# Mutating a minibinder against a class II aldolase/adducin family protein

The target was a class II aldolase/adducin family protein from Hyphomicrobiales. Its site consisted of a short strand flanked by loops and helices. Every structure and binding outcome here was predicted by computation, and none was measured in an assay.

Target sequence: MLDFGDKEALQTTCISSPFTRFDRIGTIRSKREGLYETRPATGAVVHLHATYATALSCLADIDAEDCVPPLTPYVIMRVGQVRLVPYVRPGDAKAGDLIRALGGCHSAVLLVNHGPVVAGKDIASAVYAAEELKETAKLLLFLRGMRTRLLTVEQMNELKSVFG

Starting minibinder: LEVLEIEANGVVYQAAVDPEDPPWLPTQAAVRNREAGTQAEFEIRRVGDDYEAELQEQEPIPQ

Predicted starting complex, target first:
């Protein structure tokens, strides 16, 4: 590791020092293995604690099969269907088993009481998906309790056929 | 989100962090460098206004 002061530390730093490692079995390793095994084109996986997505994961009445409904065409195009994964304690490897059980059909999941795990073929697509998921979760929370117009199944199918 | 370049053992990876995440919670990332044929896991922590990355694992991409 090179330490050329604050500016070098801000951009590209690899720390190889022995500081406390989290239990690798229950965090990104198990989640990434579920996604890599079922989605071999995956090149980047990011686990975030985005406030609005976390808040959405805490709601008792959201649809676990599709917890980010089609509010905008952009969430359909960049993210697709998002599944709600049952709660597991931090560090528990069961999270990977639950993601694996989804059969590779989803590039993003929402961990109950926790936050999103987002995959992309490369870092750019993972970032775009994560940004869209964050924005959509924020909008869903703002609109909660209001009568909301969603995209219809026909509109979603047209969008997928043109851009999918 | 913000993309960081992280060098580990001569290989550069691109990972993402979210400045809007709670700063006390580390970001965990798993990223592949297909040109180099390797993949890595990083734990990325907010340190002041900057980020520091710790290499958790680096291995060849499985066939």
């Amino acid at each position: 590791m090179l330490d050329f002061g604050d500016k070098e530390a801000l951009q590209t730093t690899c720390i190889s020092s022995p500081f406390t490692r989290f239990d690798r079995i229950g965090t990104i390793r198990s989640k990434r293995e579920g996604l890599y095994e079922t989605r071999p084109a995956t090149g980047a996986v990011v686990h975030l604690h985005a406030t609005y997505a976390t808040a959405l994961s805490c709601l008792a009445d959201i649809d676990a099969e599709d917890c980010v409904p089609p509010l905008t065409p952009y969430v359909i195009m960049r993210v697709g269907q998002v599944r709600l994964v049952p709660y597991v304690r931090p560090g528990d490897a069961k999270a990977g088993d639950l993601i694996r059980a989804l059969g590779g059909c989803h590039s993003a999941v929402l961990l109950v009481n926790h936050g999103p795990v987002v995959a992309g073929k490369d870092i750019a697509s993972a970032v775009y998906a994560a940004e869209e998921l964050k924005e959509t979760a924020k909008l869903l929370l703002f609109l909660r309790g209001m009568r909301t117009r969603l995209l219809t199944v026909e509109q979603m199918n047209e969008l997928k056929s043109v851009f999918g | 989100l913000e993309v960081l370049e992280i060098e580990a053992n001569g290989v550069v990876y691109q990972a993402a962090v979210d400045p809007e995440d709670p700063p006390w919670l580390p970001t965990q990332a798993a990223v592949r460098n297909r040109e180099a044929g390797t993949q890595a896991e990083f734990e990325i922590r907010r340190v002041g206004d900057d980020y520091e990355a710790e290499l958790q694992e680096q291995e060849p991409i499985p066939q």

Initially, Gln28, Ala30 and Arg32 in the binder's third strand formed backbone hydrogen bonds with target His47, Val45 and Gly43. Binder Leu1 rested against a target helix, and binder carboxylates paired with target Arg29, Arg32 and Lys134.

## Round 1: Q39F

Q39F, in the fourth strand, scored above the starting design and became the current lead. The glutamine had only brushed target Arg32 and Tyr36, and phenylalanine found no steady partner, so local contacts did not explain the gain. The pose shifted, and binder Arg34 traded a hydrogen bond to the backbone of target Thr42 for one to Lys121.

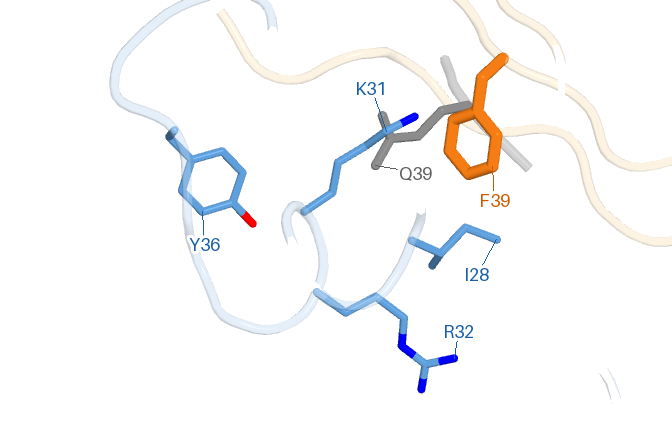
Q39F near target Arg32 and Tyr36, with the old side chain gray, the new one orange and target residues blue. Dashes in these pictures mark polar contacts in a single prediction; the text goes by what most predictions agree on, which may be fewer bonds.

## Round 2: E57S

E57S, in the fifth strand, left predicted affinity about level and was not kept. The glutamate had already lost its salt bridge to target Arg29 in the previous round, so there was probably little to lose. Serine merely grazed that arginine.

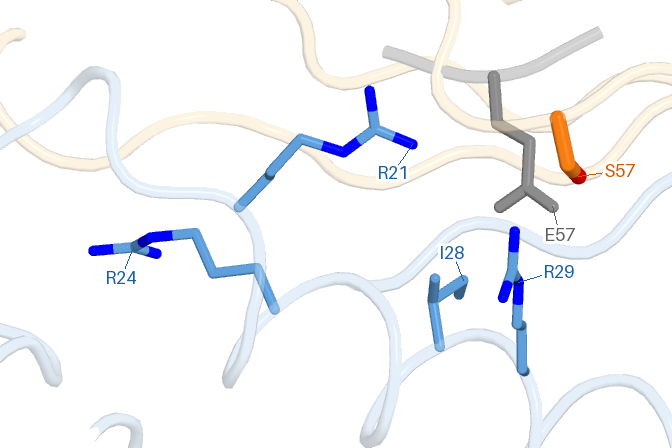
E57S with target Arg21, Arg24, Ile28 and Arg29.

## Round 3: L1K/Q28S

L1K/Q28S ranked far lower than the current lead. Binder Leu1 had nestled against target Val127, Ala130 and Glu131, while Gln28 had paired with the backbone of target His47. The variant could not be placed reliably. A charge on that partly hydrophobic patch may have been costly, but the mutations were not tested separately.

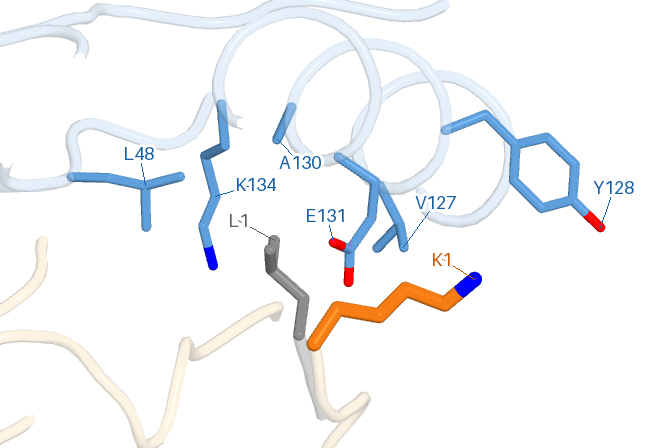
L1K laid onto the earlier pose, with target Val127, Ala130 and Glu131.

## Round 4: E41S

Predicted affinity fell with E41S, in the fourth strand. Glutamate had lightly touched target Ile28, whereas serine held no lasting contact. Removing a negative charge near target Arg29 and Arg32 was a plausible cause.

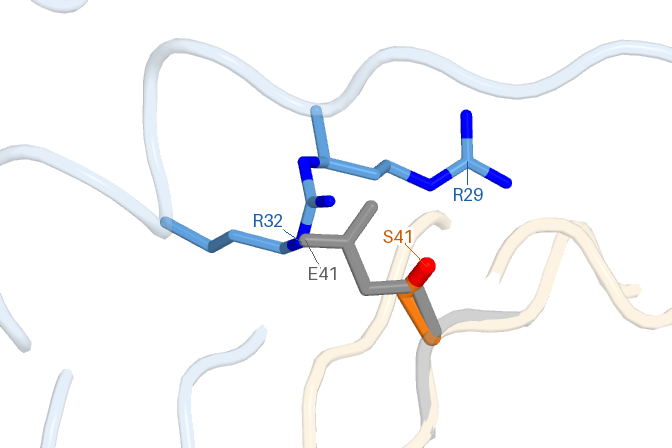
E41S near target Arg29 and Arg32, with the old binder laid onto the new pose.

## Round 5: Q56N

Q56N, in the fifth strand, was predicted to weaken binding. Shortening the amide side chain by one carbon removed a faint contact with target Arg21, and the pose shifted. So marginal a contact hardly explained the loss.

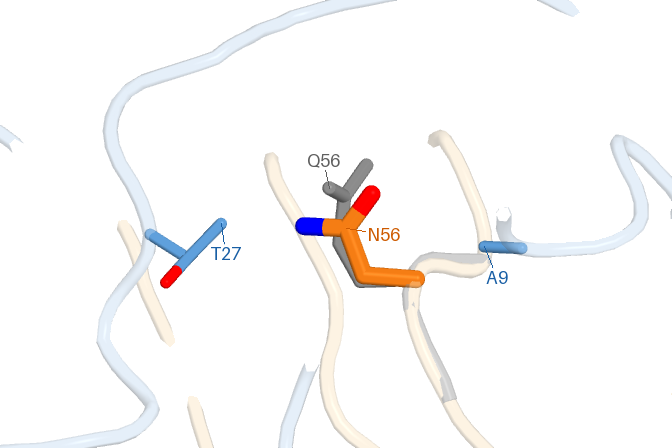
Q56N with target Ala9 and Thr27, overlaid in the new pose.

## Round 6: P26V

The loop mutation P26V made the design far less likely to bind, by the model. Proline had skimmed target His49. In a different pose, valine lay against target Ser16 and paired its backbone with Cys14. Proline's rigid ring may have helped position the binder's adjoining third strand.

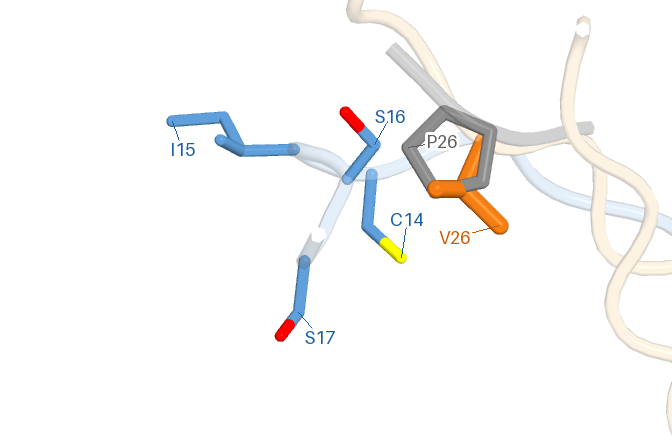
P26V with target Cys14 and Ser16, overlaid in the new pose.

## Round 7: E41T/E43D

E41T/E43D, both in the fourth strand, scored far below the current lead. Position 41 exchanged a glancing contact with target Ile28 for one with Arg32, while position 43 left the fringes of target Ser17 and Phe19 to settle against Ile25. Losing the charge at 41 may have hurt again, though its share could not be isolated.

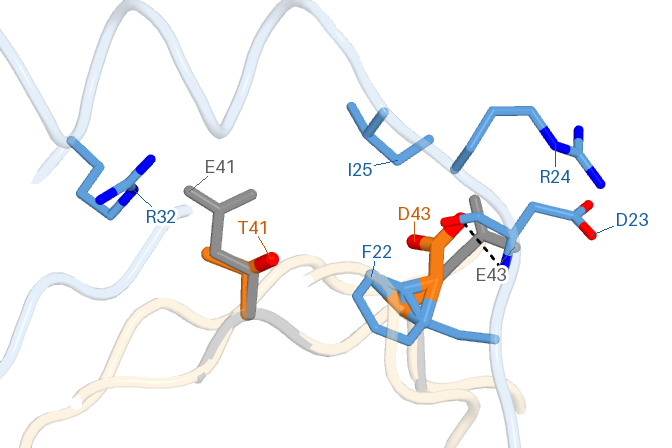
E41T/E43D with target Ile25 and Arg32, overlaid in the new pose.

## Round 8: L1F/E54D

With L1F/E54D, predicted affinity fell sharply. Phenylalanine kept leucine's packing partners and added target Leu48, but the backbone hydrogen bond to target Glu131 disappeared. In the fifth strand, the shorter Asp54 lost contact with target Ile15. Either mutation could have been responsible.

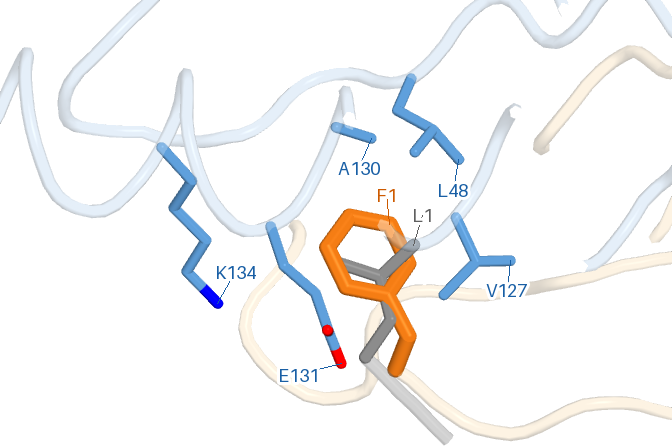
L1F with target Leu48, Val127, Ala130 and Glu131.

## Round 9: F39L

F39L ranked far lower, leaving the Q39F design as the current lead. Unlike phenylalanine, leucine packed against target Arg32 and Tyr36, and binder Glu57 regained its salt bridge to target Arg29 as the pose shifted. These apparently helpful contacts did not account for the drop.

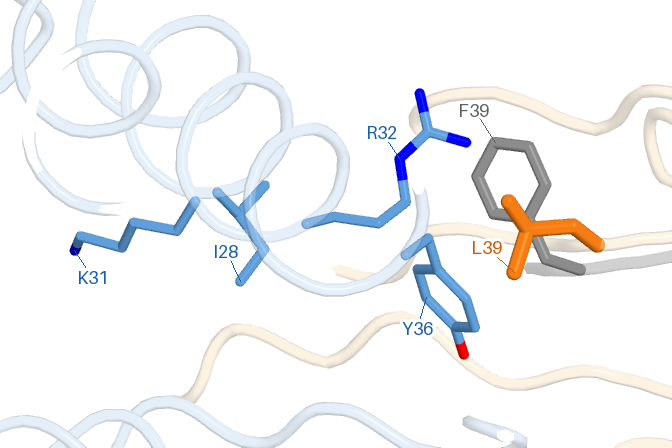
F39L beside target Ile28, Lys31, Arg32 and Tyr36.

## Round 10: E41D

E41D was predicted to strengthen binding and joined Q39F in the current lead. Where glutamate had only grazed target Ile28, aspartate packed against Ile28 and Arg32 and formed a salt bridge with the latter. The shorter side chain seemingly placed its charge better. The pose also shifted, pairing the backbones of binder Ala53 and target Ile15.

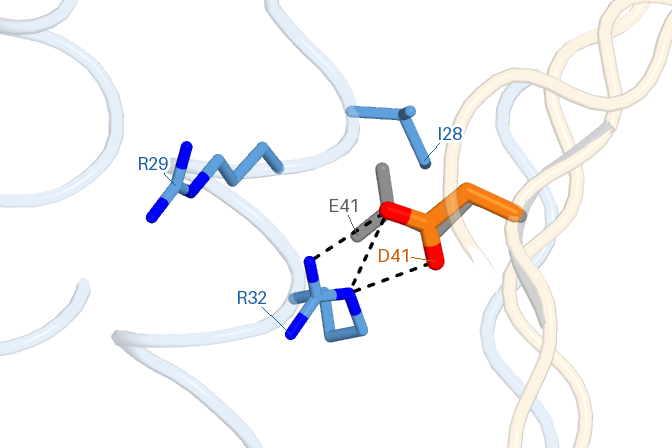
E41D with target Ile28, Arg29 and Arg32, overlaid in the new pose.

## Round 11: L1Y

L1Y scored far below the current lead. Tyrosine still touched target Val127 and Glu131 but lost Ala130, and its backbone hydrogen bond moved from target Glu131 to Lys7. Binder Gln14 and Ala16 also came off target Ile123, suggesting that the bulky ring disturbed packing along the helix.

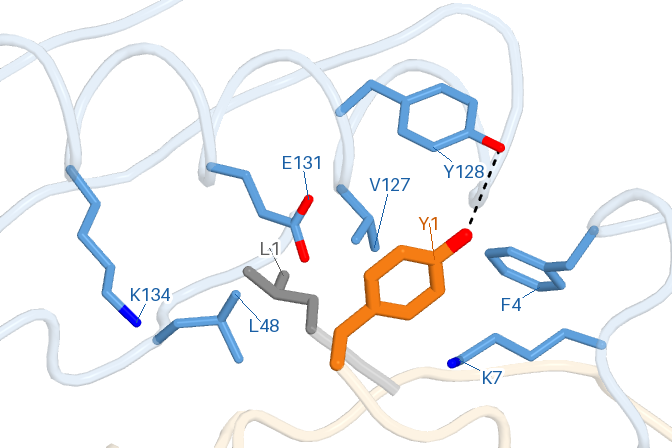
L1Y among target Lys7, Val127 and Glu131.

## Round 12: V12L

The ranking hardly moved with V12L, in the second strand, and valine stayed. Neither side chain engaged the target consistently, which probably made the extra carbon unimportant. Binder Ala53 lost its pairing with target Ile15 at no evident cost.

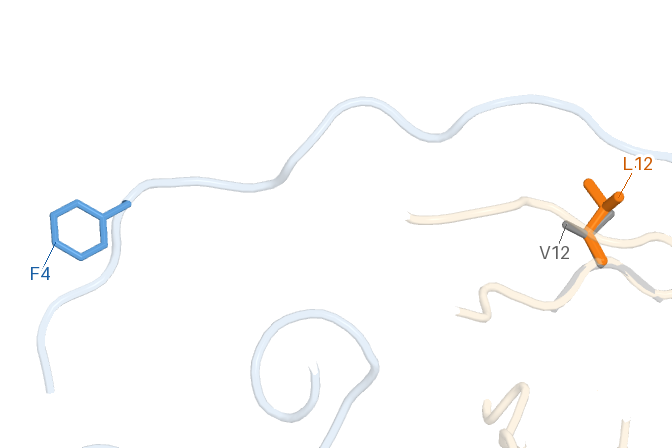
V12L shown with target Phe4.

## Round 13: L1M

L1M scored about the same as the current lead and was not adopted. Methionine preserved the packing against target Val127, Ala130 and Glu131, kept the backbone hydrogen bond to Glu131, and reached Leu48. A flexible hydrophobic chain apparently fitted where tyrosine's rigid ring had not.

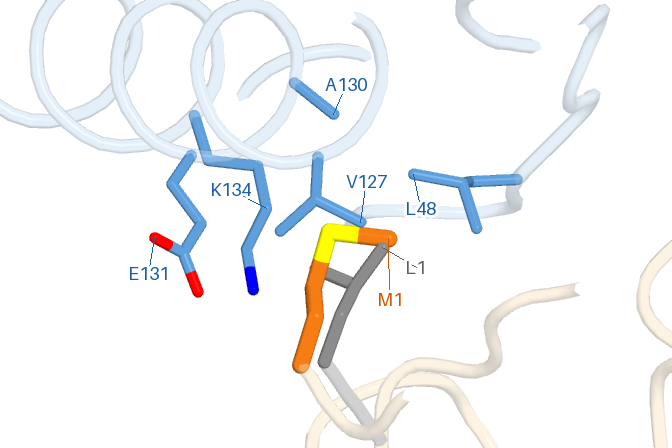
L1M with target Leu48, Val127, Ala130 and Glu131.

## Round 14: Q14E/F39Q

Predicted affinity rose with Q14E/F39Q, which became the current lead, retaining E41D and undoing Q39F. In the second strand, Glu14 lay against target Ile123 just as glutamine had. The restored Gln39 leaned on target Tyr36, whereas phenylalanine had by then settled on target Arg32.

In the shifted pose, binder Leu1 reached target Leu48, binder Ala30 reached target Ile28, and binder Arg34 hydrogen-bonded to the backbone of target Pro40. This broader fit may have helped, but neither mutation could be credited alone.

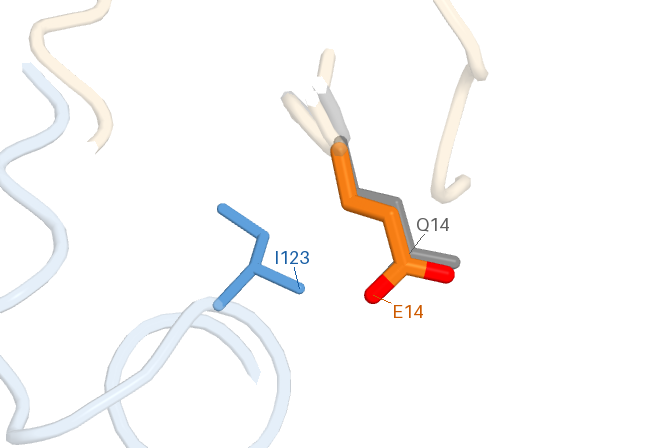
Q14E beside target Ile123.

## Round 15: E59D

E59D, in the fifth strand, made little difference to the ranking and was left out. Glutamate had formed salt bridges with target Arg29 and Arg32, while aspartate scarcely reached the latter. Binder Glu57 picked up a bridge to target Arg32, perhaps compensating.

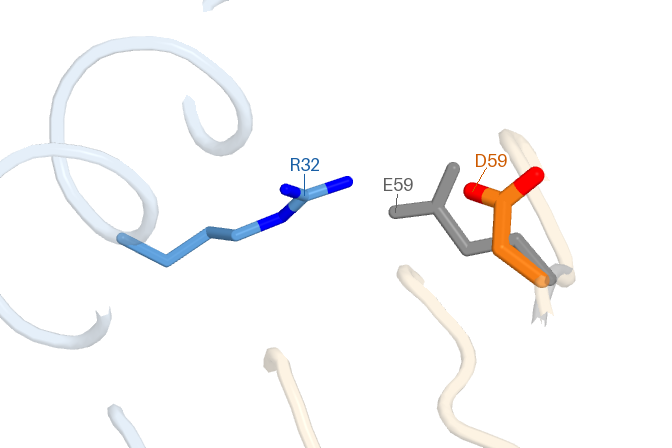
E59D with target Arg32, overlaid in the new pose.

## Round 16: Q28H/A30N

Q28H/A30N, in the third strand, was predicted to weaken binding greatly. Backbone pairing with target His47 and Val45 survived. However, histidine lost glutamine's contacts with target Gly26, Thr27 and Ile28, and asparagine lost alanine's with target Ile28, Arg32 and Tyr36. Strand pairing alone seemed insufficient without side chains that fitted around it.

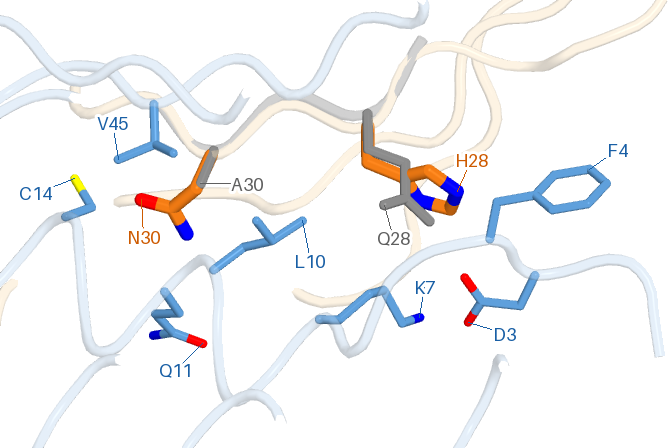
Q28H/A30N with target Lys7, Leu10, Cys14 and Val45, overlaid in the new pose.

## Round 17: P22F/A30P

P22F/A30P ranked far below the current lead. In the binder's loop, Pro22 had rested on target His49, while binder Ala30 had paired with target Val45. No dependable pose emerged for the variant. Proline lacks the backbone NH used in strand pairing, making A30P a plausible culprit, although P22F may also have contributed.

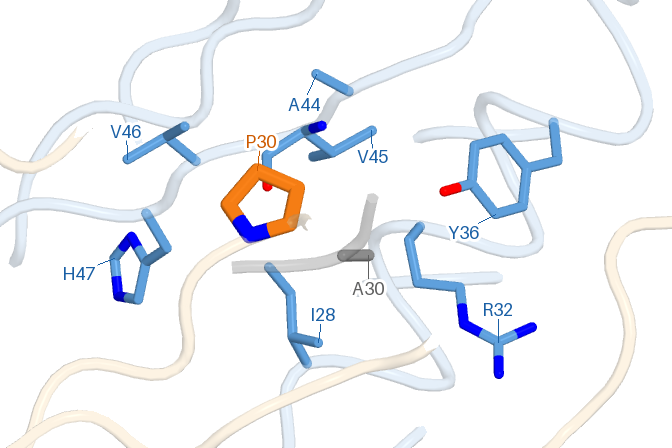
A30P laid onto the earlier pose, with target Ile28, Arg32, Tyr36 and Val45.

## The overall best: Q14E/E41D

The best design came from round 14 and differed from the start only by Q14E/E41D. It ranked far higher than the starting minibinder, with a confidently predicted interface.

Final sequence: LEVLEIEANGVVYEAAVDPEDPPWLPTQAAVRNREAGTQADFEIRRVGDDYEAELQEQEPIPQ

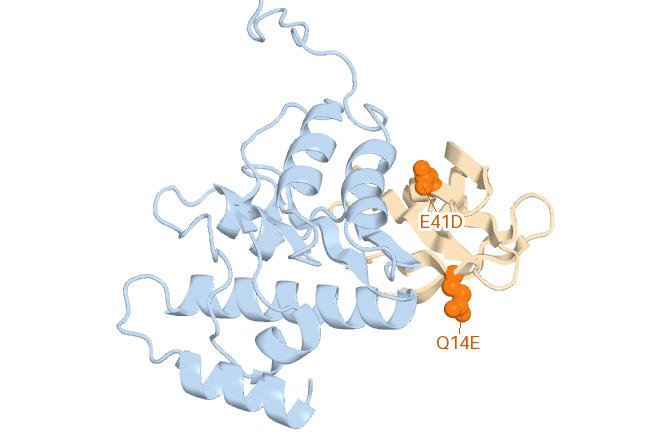
The whole complex, with the target pale blue, the binder pale orange and the Q14E/E41D side chains as orange spheres.

## What this target wanted from a binder

The predictions favored a binder strand carrying Gln28, a small Ala30 and Arg32, paired with target His47, Val45 and Gly43. At position 1 they favored leucine or methionine, nonaromatic hydrophobic residues that covered target Val127 and Ala130 while preserving the backbone hydrogen bond to Glu131.

Acidic side chains suited the target's basic residues. Aspartate did best at binder position 41, facing target Arg32, with binder Glu57 and Glu59 also bridging to the target's arginines. Binder Asp18 and Glu20 met target Lys134, although neither was varied.

The predictions argued against tyrosine at binder position 1, valine at 26, leucine at 39, serine at 41 and asparagine at 56. Changes at 28 and 30 also looked risky, though all came in paired mutations. Position 39 called for attention to context: phenylalanine helped early, yet the best design carried the original glutamine.